Q: The target is a DUF1507 family protein from Ligilactobacillus: MENFISKQQALAVLQQDAAEICDLLGKQSNILCRTDCPAFEEVADTRLYGFSCEVKFLIRSGLLTTSEGHQLIKELEEKLGNIQERVTPDVGVEWE

The starting minibinder is: SFERIIYSIIPEFRRLMRILPQLEDEEEIIRRFNRFVDIRQENIQYVEDNMEDNDEDEDALQTLKVLLDIYRYAFDRFLRARQ

The predicted pose of the binder on its target:
Amino acid sequence: MENFISKQQALAVLQQDAAEICDLLGKQSNILCRTDCPAFEEVADTRLYGFSCEVKFLIRSGLLTTSEGHQLIKELEEKLGNIQERVTPDVGVEWE
Amino acid sequence: SFERIIYSIIPEFRRLMRILPQLEDEEEIIRRFNRFVDIRQENIQYVEDNMEDNDEDEDALQTLKVLLDIYRYAFDRFLRARQ
């Protein structure tokens, strides 16, 4: 983060990033799952990794607490998991 | 088929991201990632030059482009987080 920003601005950026990640994954799901389910999983995991790096930076900068950061990551994980279940139901449905 | 190219990319990136955090020289970190990108761009060019007009080849090409895009995203966030 190069600029001085408020906590409210940092949360808005993270929320926009999370929404964009979900939107892109939803749009890309048809291509990725038709080619290879591991590729879809890799894209989701890699976007989550990048988001977590951003959260860690904001925690270290004092703009987020650890608890707030973990909750944001958990929320994104859940949204990505729901997208994965819609496009790869054999993975999600058969695993009780 | 081009799926073998896709399968090789995933472990190569994971290996790279195990090494890069251990390095202190940011110029070397960037140079190693740029080399990874250059190879992926060669993979994309190879597919573009050799693909046929069918859904499987088009899906493989778009998958490679998506993977490269996401790896650039993750690397950018990695660099920002280390500073």

A: None of the binders here has been made or tested, so all structures and binding effects are predictions.

Q: Is the binder mutation p.Ile10Arg an improvement over the starting sequence?

A: No, it is predicted to be a large step backward. Ile10, in helix 1, rests against the target's Glu42. Arginine might seem a natural partner for that acid, but the candidate has no reliably modelled binding position, so the cause is unclear. The starting design remains the parent sequence.

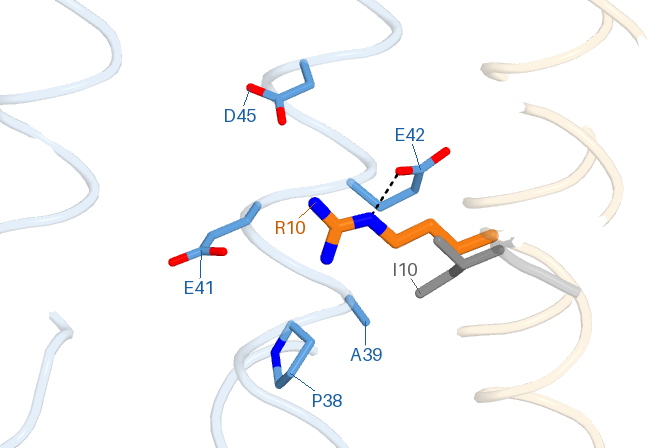
The p.Ile10Arg site, with the old side chain in gray, the new in orange, and target residues including Pro38, Glu42 and Asp45 in blue. Only one of the repeated predictions is pictured each time, with dashes for its possible hydrogen bonds; the discussion ignores those that don't recur across predictions.

Q: How does p.Tyr73Met affect the thermodynamic favourability of binding?

A: Predicted favourability drops sharply, and the mutation is discarded. Tyr73, in helix 3, lies against the target's Arg47 and Gly50 and hydrogen-bonds to its Phe51 backbone. No convincing complex emerges with methionine, perhaps because a flexible chain cannot replace the broad ring.

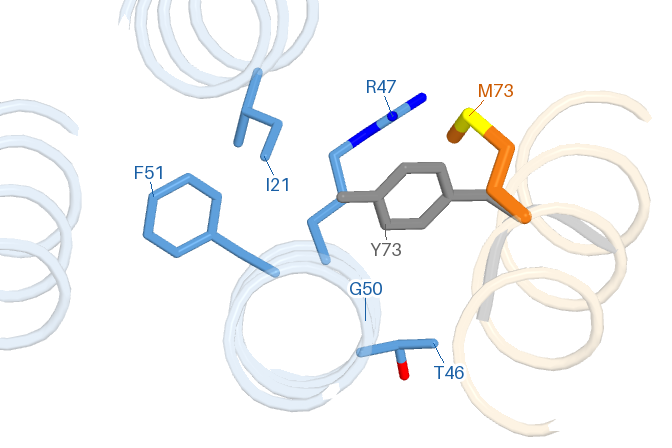
The p.Tyr73Met candidate overlaid on the parent's pose, near target Arg47, Gly50 and Phe51.

Q: Does combining p.Asp59Glu with p.Ala81Arg tend to improve or spoil binding?

A: It is predicted to spoil it badly, so neither is kept. In helix 3, Asp59 touches target Ile31 and forms a salt bridge with Arg34, while Ala81 meets target Cys53 and hydrogen-bonds through its backbone to Arg60. Longer side chains may fit poorly, but the candidate's placement is uncertain and the two effects cannot be separated here.

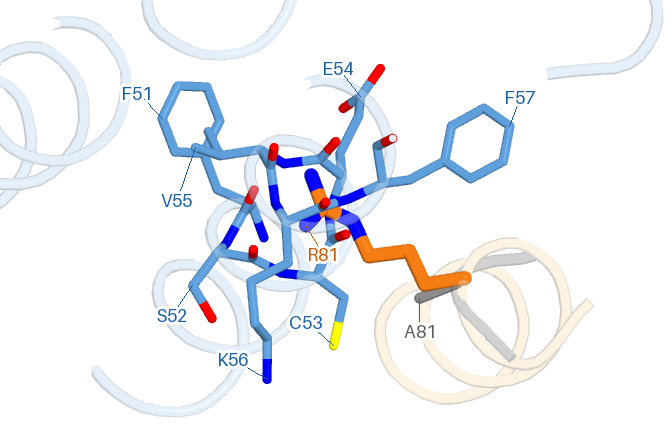
The p.Ala81Arg site overlaid on the parent's pose, near target Cys53, Lys56 and Phe57.

Q: Is the candidate with p.Glu3Ile and p.Tyr7Arg a poorer binder than the parent sequence?

A: No, it is predicted to bind better, and becomes the parent sequence. In helix 1, Glu3 only grazes target Thr35, whereas Ile3 settles against Thr35 and Asp36. Arg7 replaces tyrosine's hydrogen bond to target Asp36 with a salt bridge, and binder Thr63 gains packing against Thr35. Both closer packing and charge pairing could help, so neither mutation takes sole credit.

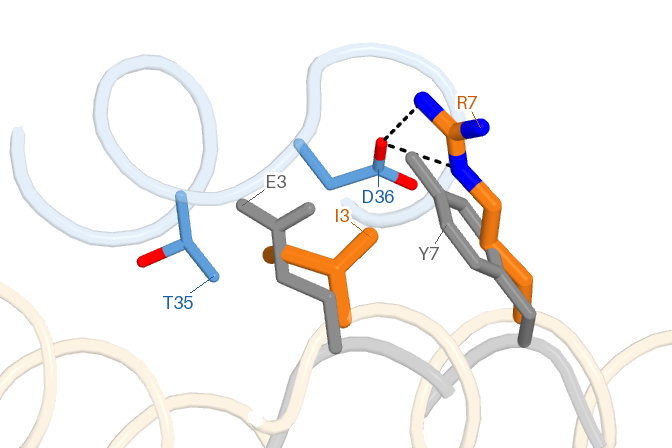
The p.Glu3Ile and p.Tyr7Arg sites beside target Thr35 and Asp36.

Q: Suppose p.Ile6His is introduced. What happens to binding?

A: It is expected to weaken, so Ile6 stays. This helix 1 residue skims target Thr35, Asp36 and Ala39. Histidine lies more firmly against Thr35, but binder Thr63 loses its packing there, Asp59 leaves target Ile31, and Tyr73 loses its hydrogen bond. The ring may nudge helix 3 out of position.

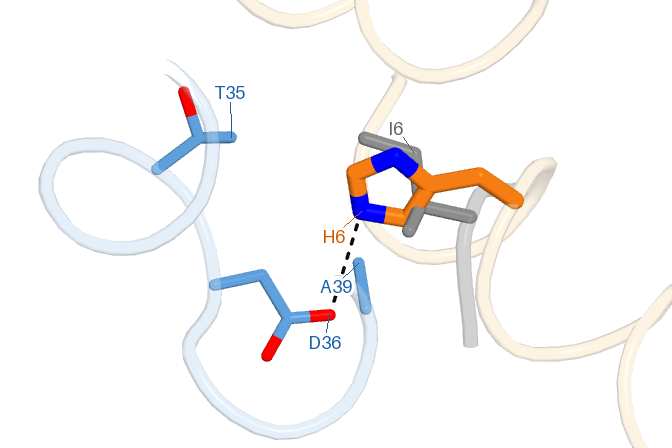
The p.Ile6His site beside target Thr35, Asp36 and Ala39.

Q: Is p.Arg77His an improvement over the parent sequence?

A: No, predicted binding is far worse, and Arg77 stays. From helix 3, it forms salt bridges with target Asp17 and Glu54 and touches Gly50. Histidine, shorter and mostly uncharged, probably cannot span those acids, though its complex cannot be modelled with confidence.

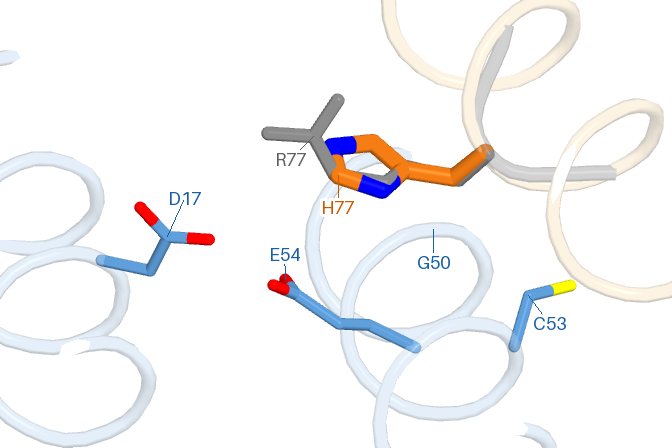
The p.Arg77His candidate overlaid on the parent's pose, near target Asp17, Gly50 and Glu54.

Q: How do p.Tyr73Ser and p.Ala74Thr together affect the favourability of binding?

A: It goes down in the prediction, and both are dropped. Thr74 keeps alanine's contact with target Tyr49, and also touches Thr46 and hydrogen-bonds to its backbone. Binder Phe13 reaches Thr46 too. Ser73, however, merely brushes target Arg47, giving up tyrosine's packing and hydrogen bond. Losing the ring plausibly outweighs the gains, although neither mutation is examined alone.

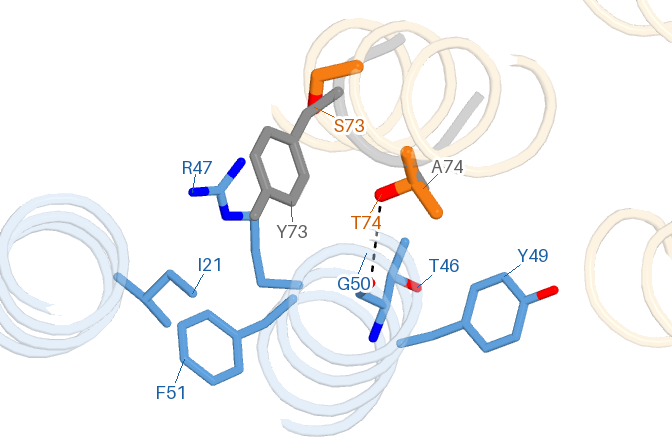
The p.Tyr73Ser and p.Ala74Thr sites beside target Thr46, Arg47, Tyr49 and Gly50.

Q: Does p.Val66Leu tend to help or harm binding?

A: It is predicted to harm it greatly, so Val66 stays. This helix 3 residue sits against target Gln28 and Val43. Leucine is also hydrophobic but reaches farther and may crowd the site, although there is no dependable bound structure to confirm that.

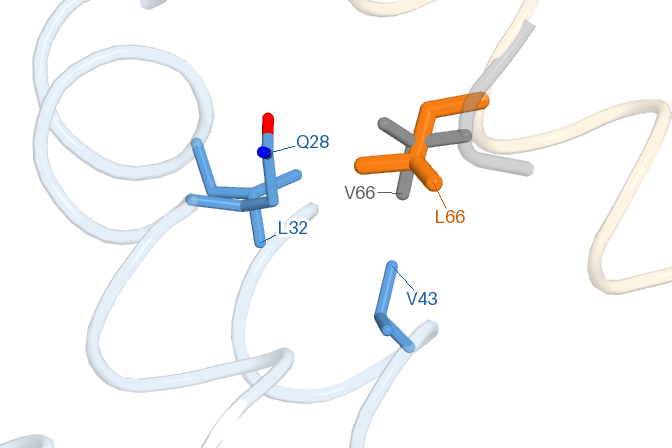
The p.Val66Leu site beside target Gln28, Leu32 and Val43.

Q: Does p.Tyr71His make a poorer binder?

A: No, predicted binding is about equivalent, and the parent sequence stands. Tyr71, in helix 3, lies against target Glu42 and Thr46 and hydrogen-bonds to Glu42. Histidine loses the packing but keeps the bond, suggesting that the polar contact matters more here.

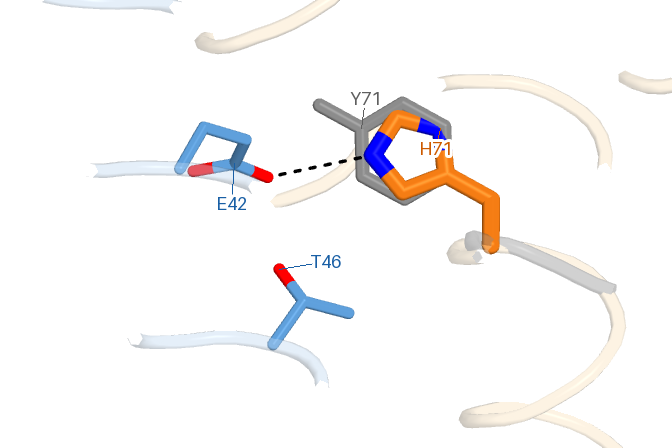
The p.Tyr71His site beside target Glu42 and Thr46.

Q: Suppose the binder carries p.Thr63Ala. What follows?

A: Binding is expected to weaken, so Thr63 is retained. From helix 3, it contacts target Leu32 and Thr35 and hydrogen-bonds to the latter. Alanine keeps only the Thr35 packing. Elsewhere, binder Gln62 replaces Asp59 against target Ile31, and Tyr73 loses its hydrogen bond. Threonine's methyl and hydroxyl seem to suit this partly oily, partly polar patch.

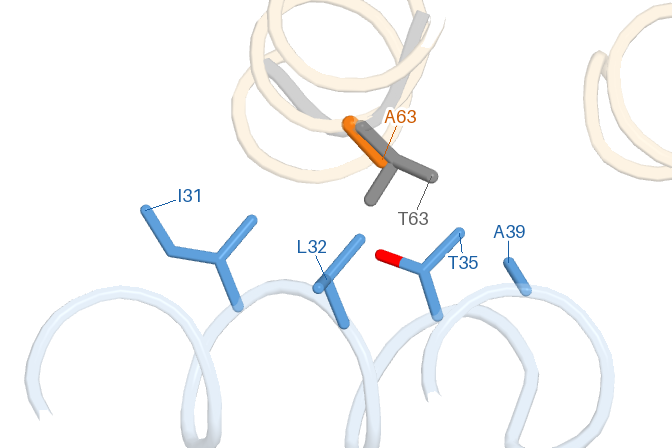
The p.Thr63Ala site beside target Ile31, Leu32 and Thr35.

Q: Is p.Arg80Leu an improvement for binding the target?

A: Yes, a predicted improvement, and it joins the parent sequence. Arg80, near the end of helix 3, hardly reaches target Glu54, Phe57 and Arg60. Leucine nestles against Glu54 and Phe57. A hydrophobic side chain probably suits the phenyl ring, and removing a positive charge near Arg60 may also help.

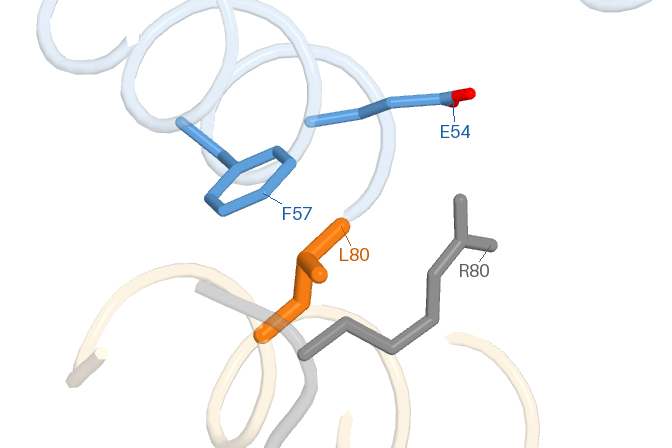
The p.Arg80Leu site beside target Glu54 and Phe57.

Q: How does the favourability of binding respond to p.Arg14Val with p.Tyr73Thr?

A: It is computed to fall steeply, and neither is adopted. Valine cannot form the salt bridge from Arg14, in helix 1, to target Glu42. Threonine lacks the ring that covers target Arg47 and Gly50. Either loss could matter, and the candidate has no trustworthy placement.

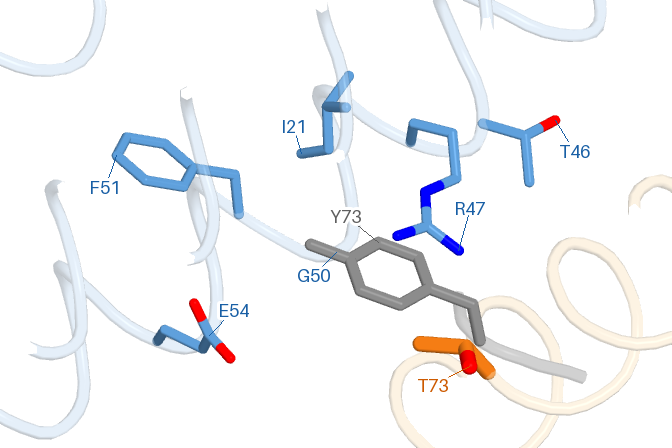
The p.Tyr73Thr site beside target Ile21, Arg47 and Gly50.

Q: Do p.Tyr71Leu and p.Phe78Val together tend to improve or spoil binding?

A: They are predicted to spoil it severely, leaving the parent sequence unchanged. Leucine cannot hydrogen-bond to target Glu42 as tyrosine and histidine do. Phe78, in helix 3, only skirts target Tyr49 and Cys53, but might support the binder's own fold. The bound arrangement is unresolved, and so is each mutation's share.

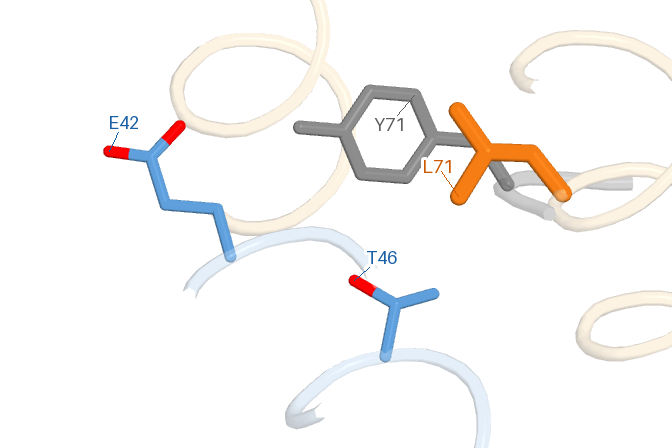
The p.Tyr71Leu site beside target Glu42 and Thr46.

Q: Is the p.Ala74Gln candidate a poorer binder than the parent sequence?

A: Yes, far poorer by prediction, so Ala74 stays. Its methyl group points from helix 3 onto target Tyr49. Glutamine yields no credible complex, possibly because a gap that can admit threonine is too tight for a longer chain.

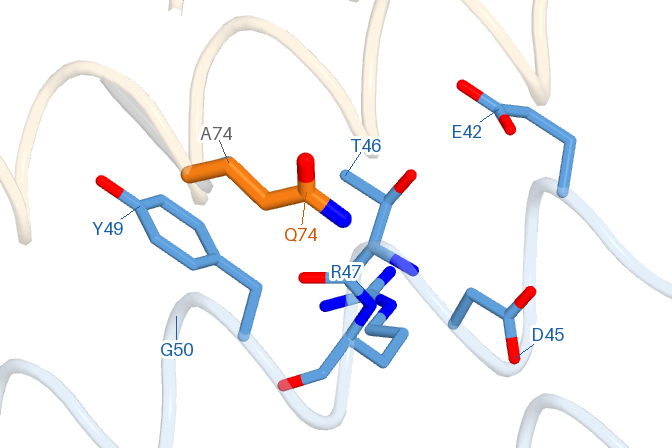
The p.Ala74Gln candidate overlaid on the parent's pose, near target Thr46, Tyr49 and Gly50.

Q: Suppose p.Asp59Glu is introduced alone. What happens to binding?

A: It is predicted to weaken, and Asp59 is kept. Glutamate still touches target Ile31, but loses the salt bridge to Arg34 and the bond that Asp59's backbone makes to target Thr35 in this parent. The charge is unchanged, so side-chain length appears to matter.

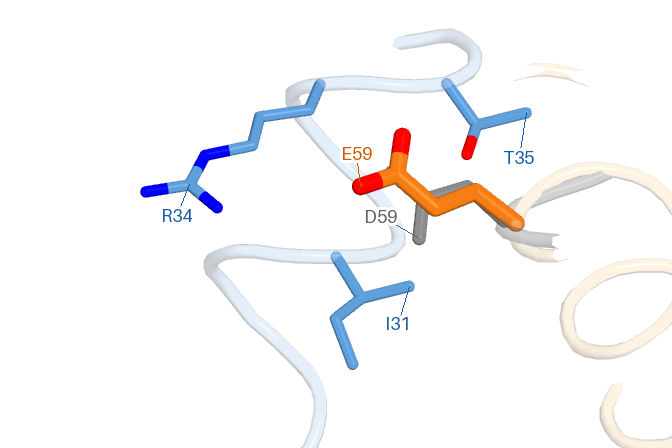
The p.Asp59Glu site beside target Ile31, Arg34 and Thr35.

Q: Is p.Ile70Thr an improvement over the parent sequence?

A: Yes, predicted binding improves, and the mutation is carried forward. In helix 3, threonine preserves isoleucine's packing against target Val43, Thr46 and Arg47 and adds a hydrogen bond to Arg47. Binder Gln62 gains a hydrogen bond to target Gln28 and contact with Ile31, while binder Leu67 reaches target Val43. These gains apparently outweigh losing Tyr73's bond to target Phe51 and Ala74's contact with target Tyr49.

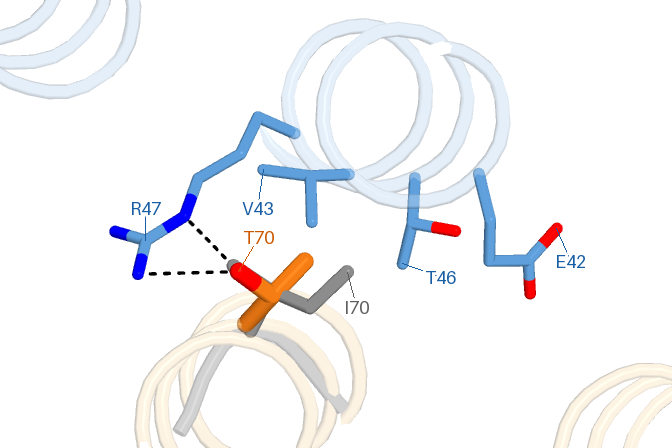
The p.Ile70Thr site beside target Val43, Thr46 and Arg47.

Q: Which candidate ranks best overall?

A: The one carrying p.Glu3Ile, p.Tyr7Arg, p.Ile70Thr and p.Arg80Leu, which has a confidently modelled interface and is predicted to bind far better than the start. Its sequence is: SFIRIIRSIIPEFRRLMRILPQLEDEEEIIRRFNRFVDIRQENIQYVEDNMEDNDEDEDALQTLKVLLDTYRYAFDRFLLARQ

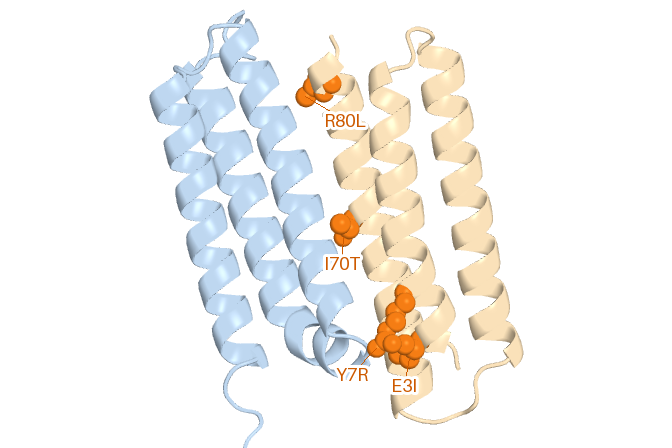
The whole final complex, with the target in pale blue, the binder in pale orange and the side chains that differ from the start as orange spheres.

Q: What does this target want from a binder?

A: The predictions favor an interface carried mainly by helix 3, with charges of suitable reach: Asp59 for target Arg34, and Arg77 for target Asp17 and Glu54. Between them, they favor threonines that both pack and hydrogen-bond at binder positions 63 and 70, a hydrogen-bond donor at 71 and a broad ring at 73. Farther along, Leu80 suits target Phe57. Helix 1 adds Ile3 and Ile10 for packing, with Arg7 and Arg14 facing target Asp36 and Glu42.

They disfavor lengthening the binder's Asp59, Val66 or Ala74, shortening Thr63 or Arg77, removing the Tyr73 ring, and placing histidine at 6 or arginine at 10.